Interviewer: A phenylalanine on one of the target's helices sits among methionines and isoleucines, with a lysine next door. The target is an LEA type 2 family protein from Hydrogenimonas, possibly one domain of it.

Target sequence: MIRNFLLATVVLLFLGGCSGLNTKKPELSVGINSFNMIPTEGMVPKFEIGLHIVNTSPVDVEIKGIVYKIYLQDRKIVTGAAHNMPKIAAYSEADIKVTGSPDIFETIGFFKDLMTERKEAIDYVVDVSIDAGSFIPMIHTKKEGKLSLSNMNR

Starting minibinder, 89 residues: DSLEEKFKKFLEIVKELAEEDSEKAEEILERAINFYFQKVQELIKILQAGEADEEEKKEIRKIILELLDFIEEAAELLEKIKKKRKAKQ

Folding the sequences together gives this model.
Amino acid sequence: MIRNFLLATVVLLFLGGCSGLNTKKPELSVGINSFNMIPTEGMVPKFEIGLHIVNTSPVDVEIKGIVYKIYLQDRKIVTGAAHNMPKIAAYSEADIKVTGSPDIFETIGFFKDLMTERKEAIDYVVDVSIDAGSFIPMIHTKKEGKLSLSNMNR
Amino acid sequence: DSLEEKFKKFLEIVKELAEEDSEKAEEILERAINFYFQKVQELIKILQAGEADEEEKKEIRKIILELLDFIEEAAELLEKIKKKRKAKQ
Repeated sequence: MIRNFLLATVVLLFLGGCSGLNTKKPELSVGINSFNMIPTEGMVPKFEIGLHIVNTSPVDVEIKGIVYKIYLQDRKIVTGAAHNMPKIAAYSEADIKVTGSPDIFETIGFFKDLMTERKEAIDYVVDVSIDAGSFIPMIHTKKEGKLSLSNMNR
Repeated sequence: DSLEEKFKKFLEIVKELAEEDSEKAEEILERAINFYFQKVQELIKILQAGEADEEEKKEIRKIILELLDFIEEAAELLEKIKKKRKAKQ
């Protein structure tokens, strides 16, 4: 008699599982794969940063908008927003380019740090918020990494 | 004259000009900052190319730091000139 009660209890636990309530959730990882400086007519060069976006989820993600904060060498170098990004299939990747013109003193400090520290790589932090549509919560992701100076593009 | 001495003389001239024509002084500083940031970028490209030996890299980094010091001083002067004009308005 105890075996039948335990079996019924186990079956009820399986029937009460919440896997259906835990729907497929979009997940993205965002890093930096390129860095370039573009001359401008203004005082400070425009920083062009290649974002590498990886969809680590089983659902396709259409990026409606992205808000980004990009730190190089602990300095806030690029902030901004962009719209109408490419669709990223499940377990797939895309590259996008974002630009910004940081504060002139942050720009000076960044280059001074590189020259005095003789670093072989740039330490970065990418902090992004992604709008993937009206029925999807904002996707927030933050990634720390290193970008090799030997792999930097013009 | 050393590069540092030439930069100091330039900034003194711009300070004098700012008393007579602050908008022209700002324009000159903005152009100089732009020009020397472009030189910094050119020198960084030389470092990235990997053709310089260690002594050449050391000299190039030194030049970059001197240019950045000038850019910083020019930017600080520009901020002072802009602040002074806002206070008058």

What kind of evidence do we have?

Designer: All the structures and binding outcomes here are computed by a model, and none is measured.

Interviewer: The first candidate is p.Arg61Lys, in binder helix 3. What happens?

Designer: Predicted affinity is about the same as at the start. Lysine keeps arginine's packing against target Met115 and avoids its close approach to the like-charged target Arg118, with no evident benefit. Arg61 stays.

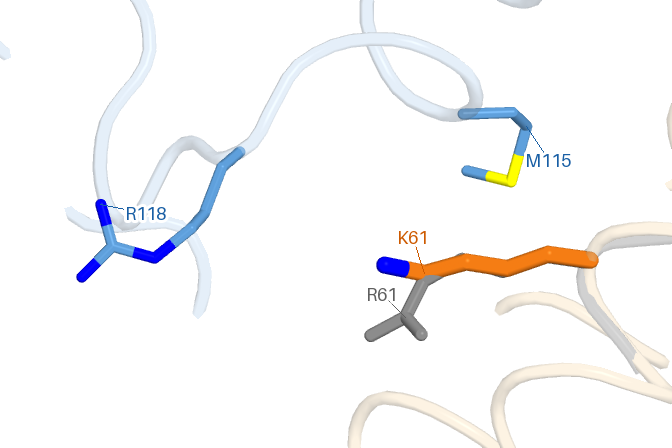
The p.Arg61Lys edit beside target Met115 and Arg118, with the old side chain gray, the new one orange and target residues blue. Only one of the repeated predictions is pictured each time, with dashes for its possible hydrogen bonds; the description keeps to bonds found in a majority of the models.

Interviewer: What about p.Gln41Phe/p.Leu68Ala, in helices 2 and 3?

Designer: The pair is predicted to destabilize the complex and is dropped. Gln41 rests on target Met37 and Pro45; phenylalanine keeps Met37, leaves Pro45 and reaches Asn36, Phe47 and Phe111. Meanwhile, binder position 68 loses target Phe111. This candidate cannot separate the two effects.

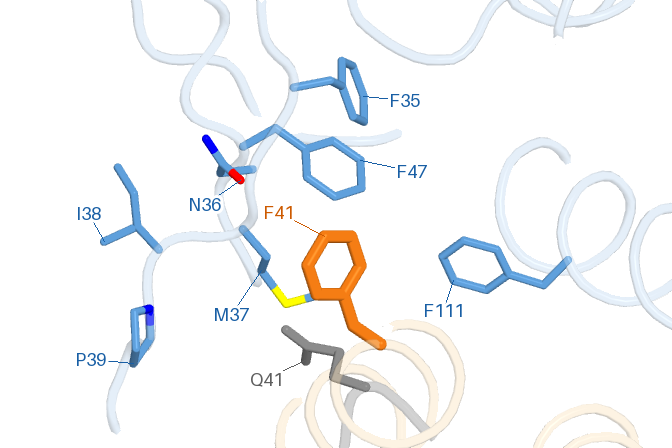
The p.Gln41Phe edit, with target residues including Asn36, Met37, Phe47 and Phe111.

Interviewer: And p.Leu68Ala alone?

Designer: Predicted affinity decreases, so Leu68 stays. Leucine touches target Phe111 and Lys112, while alanine reaches only Lys112, probably leaving a gap beside the aromatic ring. That could also account for the previous result without implicating binder Phe41.

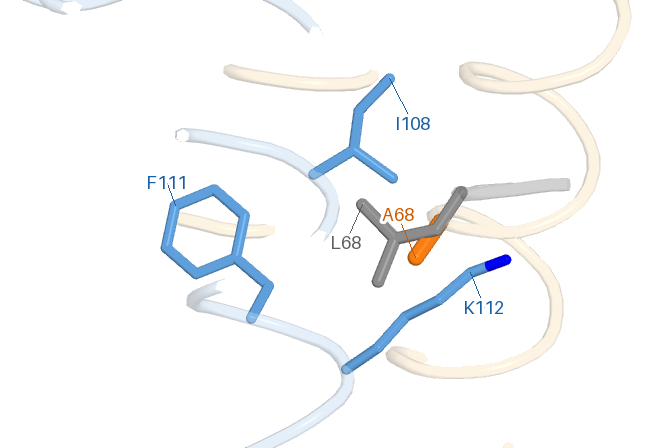
The p.Leu68Ala edit beside target Ile108, Phe111 and Lys112.

Interviewer: What does p.Glu54Gln do in helix 3?

Designer: It leaves predicted affinity essentially level and is not kept. Glutamate only grazes target Arg118, and glutamine makes no lasting contact, so the charge seems to contribute little.

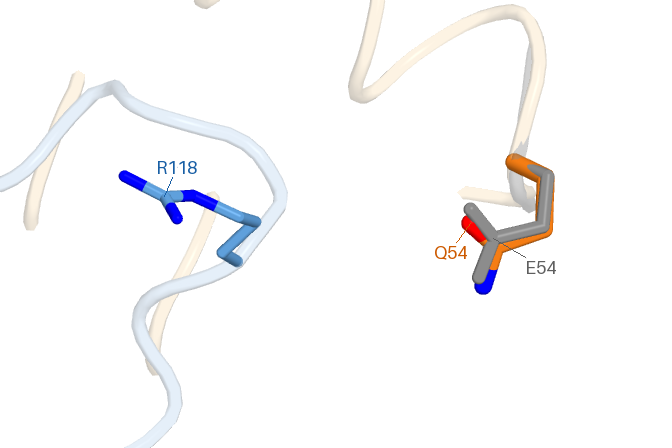
The p.Glu54Gln edit near target Arg118.

Interviewer: Further along that helix, how does p.Ala75Leu fare?

Designer: It is less likely to bind, by the model, so Ala75 remains. Both side chains meet target Ile104 and Phe105. With leucine, however, binder Ile33 loses target Ile104, binder Phe37 loses target Thr107, and binder Asn34 loses its hydrogen bond to target Thr40. The extra bulk may nudge helix 2 out of position.

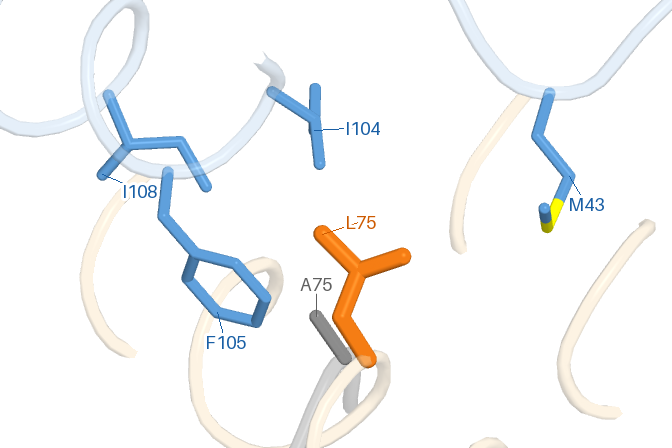
The p.Ala75Leu edit among target Met43, Ile104, Phe105 and Ile108.

Interviewer: What comes of p.Phe37Asn/p.Glu79Phe, in helices 2 and 3?

Designer: Predicted affinity decreases, and neither edit is kept. Phe37 nestles among target Val44, Pro45, Ile104, Thr107 and Phe111, whereas the small, polar asparagine touches only Met43. Binder position 79 adds target Ile104 to its Phe105 contact, but the hydrogen bond to target Thr40 disappears. Emptying a hydrophobic patch is a plausible cause, though neither edit is isolated.

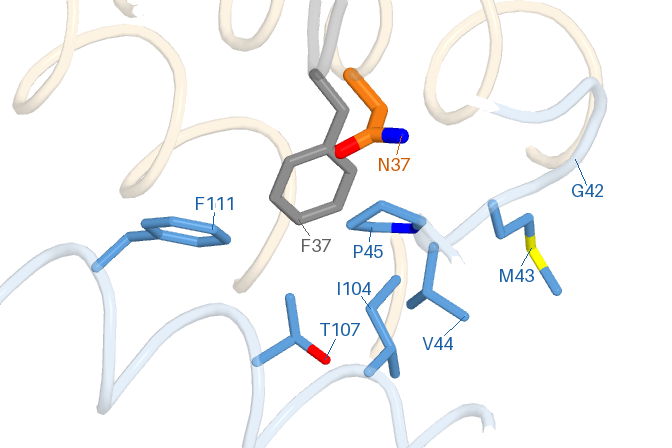
The p.Phe37Asn edit, with target residues including Met43, Val44, Pro45, Ile104 and Phe111.

Interviewer: And p.Gln48Tyr, in helix 2?

Designer: This edit is predicted to stabilize the complex, giving a new best design so far. Glutamine only brushes target Leu149 and Met152. Tyrosine packs against both, along with target Met115 and Glu120, and hydrogen-bonds to the backbone of target Lys119. A broad ring with a polar tip likely suits this mix of nonpolar surface and accessible backbone.

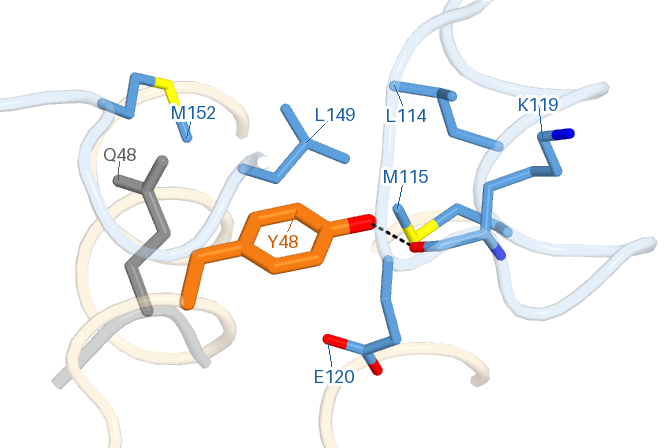
The p.Gln48Tyr edit among target Leu114, Met115, Lys119, Glu120, Leu149 and Met152.

Interviewer: With Tyr48 carried forward, what does p.Asp21Ser do in a binder loop?

Designer: By the model, it is about as likely to bind as the best design so far. Neither residue holds a contact with the target, and Asp21 stays.

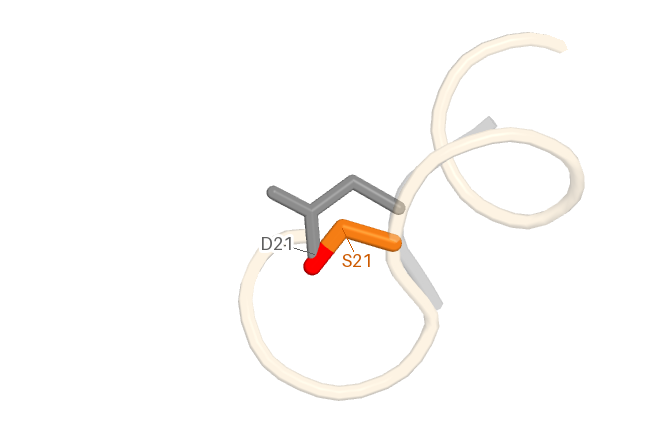
The p.Asp21Ser edit, with no target residue close enough to draw.

Interviewer: How about p.Ile81Val, in helix 3?

Designer: Predicted affinity holds steady. The edit trims a carbon from a side chain that does not engage the target in either form, and it is set aside.

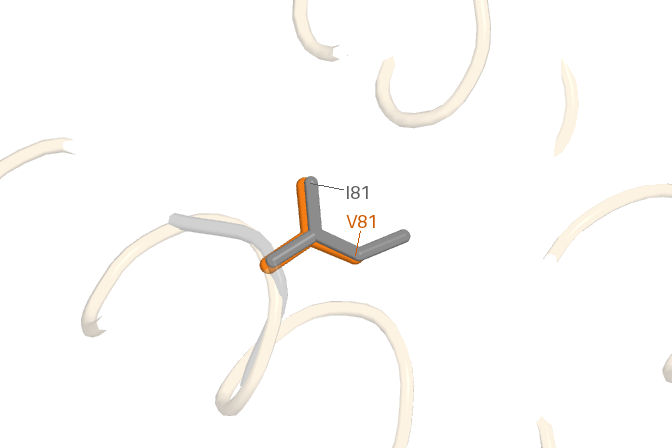
The p.Ile81Val edit, with no target residue within drawing range.

Interviewer: What follows from p.Asn34Gln/p.Glu72Gln, in helices 2 and 3?

Designer: Predicted stability is about unchanged, so the pair is not adopted. Asn34 hydrogen-bonds to the target loop's backbone at Thr40 and Gly42; glutamine keeps the Thr40 bond and leans on Gly42. Binder position 72 keeps target Ile108, loses Phe105 and trades its salt bridge with Lys112 for a hydrogen bond. Both edits may be tolerated, or their effects may cancel.

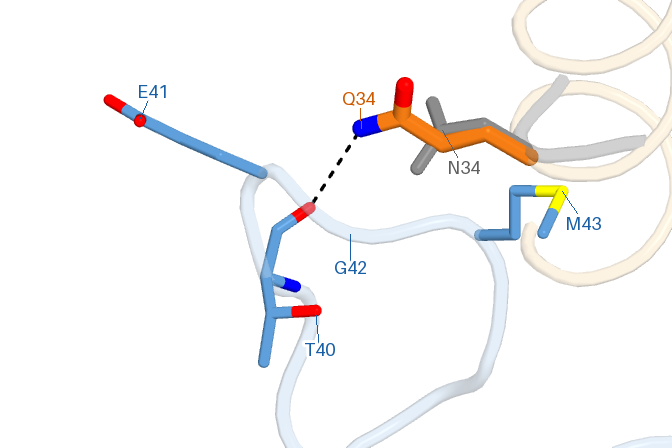
The p.Asn34Gln edit beside target Thr40, Glu41, Gly42 and Met43.

Interviewer: And p.Leu65Phe, in helix 3?

Designer: It is predicted to destabilize the complex, so Leu65 stays. Either side chain lies against target Lys112, Met115 and Thr116. Some packing appears elsewhere, but binder Arg61 loses target Met115. The rigid ring may fit less well, although the contacts give no clear explanation.

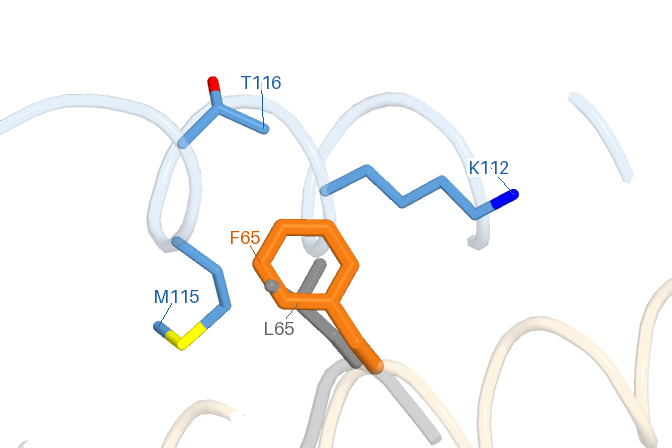
The p.Leu65Phe edit beside target Lys112, Met115 and Thr116.

Interviewer: One helical turn earlier, what about p.Arg61Thr?

Designer: That candidate is less likely to bind, by the model, and is discarded. In the best design so far, Arg61 packs against target Met115 and Arg118 despite the like charge. Threonine retains only Met115, and binder Glu72 loses target Phe105. Since lysine is tolerated in the starting design, length or positive charge may matter here, or threonine may suit the helix poorly.

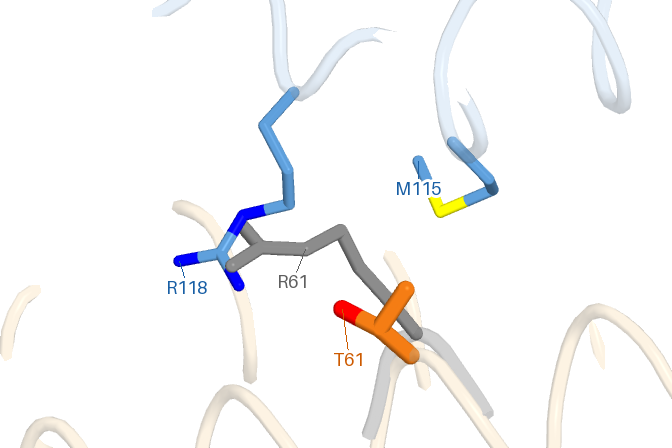
The p.Arg61Thr edit near target Met115 and Arg118.

Interviewer: How does p.Leu65Glu compare with the best design so far?

Designer: Predicted affinity decreases, and leucine again remains. Glutamate keeps target Met115 but loses Lys112 and Thr116, forming no salt bridge with that lysine. Binder Tyr48 also loses target Met115, while gaining a backbone hydrogen bond to target Leu114. Together with the phenylalanine result, this suggests that both leucine's shape and its nonpolar character matter.

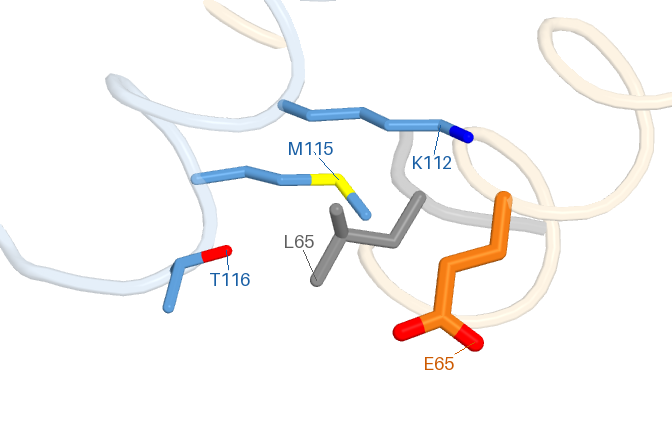
The p.Leu65Glu edit beside target Lys112, Met115 and Thr116.

Interviewer: What does reversing a charge in helix 3 with p.Glu79Lys do?

Designer: Predicted affinity hardly moves, so Glu79 stays. Glutamate rests against target Phe105, which lysine only skims, and binder Glu72 loses that ring too. These particular contacts seem to matter little.

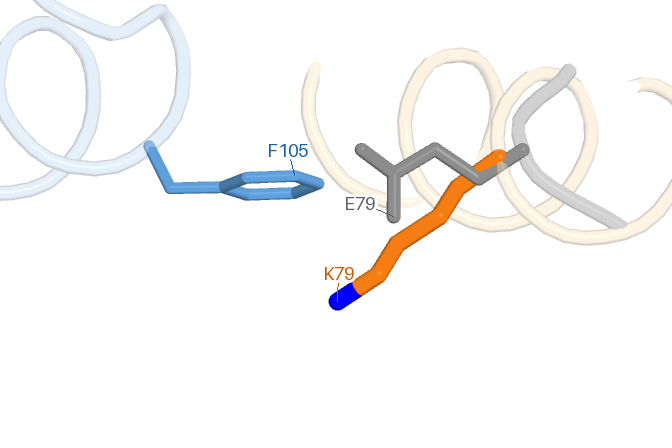
The p.Glu79Lys edit near target Phe105.

Interviewer: And p.Leu3Glu/p.Asn34Gln, in helices 1 and 2?

Designer: Together they are predicted to stabilize the complex, and both are kept. Position 3 has no persistent target contact before or after. Gln34 retains the backbone hydrogen bond to target Thr40, gives up the one to Gly42, and packs against Gly42 and Met43. That packing may help, or Glu3 may act within the binder. Neither edit appears alone, and the earlier pairing with Gln34 is neutral, so the credit remains unassigned.

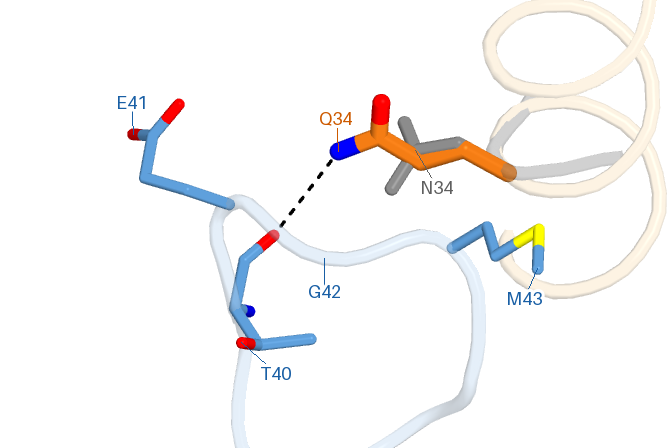
The p.Asn34Gln edit with target Thr40, Glu41, Gly42 and Met43.

Interviewer: Which design is best overall?

Designer: The one carrying p.Leu3Glu/p.Asn34Gln/p.Gln48Tyr. By the model, it is far more likely to bind than the start, and its interface is predicted with confidence.

Final sequence: DSEEEKFKKFLEIVKELAEEDSEKAEEILERAIQFYFQKVQELIKILYAGEADEEEKKEIRKIILELLDFIEEAAELLEKIKKKRKAKQ

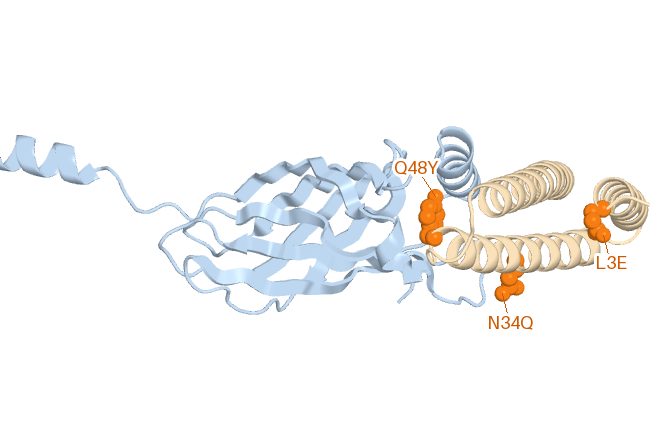
The whole final complex, with the target pale blue, the binder pale orange and side chains that differ from the start as orange spheres.

Interviewer: So what does this target want from a binder?

Designer: The predictions favor a hydrophobic face on two helices, supported by polar contacts. Binder Phe37 and Leu68 cover the region around target Phe111, while binder Ile44, Leu47, Ile64 and Leu65 surround target Met115. The clearest predicted gain is tyrosine at binder position 48, combining ring packing with a backbone hydrogen bond.

They also favor a small residue at binder position 75, a long basic one at 61, and Gln34 against the target loop when paired with Glu3. Binder Asp69 and Glu72 form modelled salt bridges with target Lys112, though the latter may be replaceable.

The predictions argue against alanine at 68, threonine at 61, added bulk at 75, phenylalanine or glutamate at 65, and probably losing the aromatic ring at 37.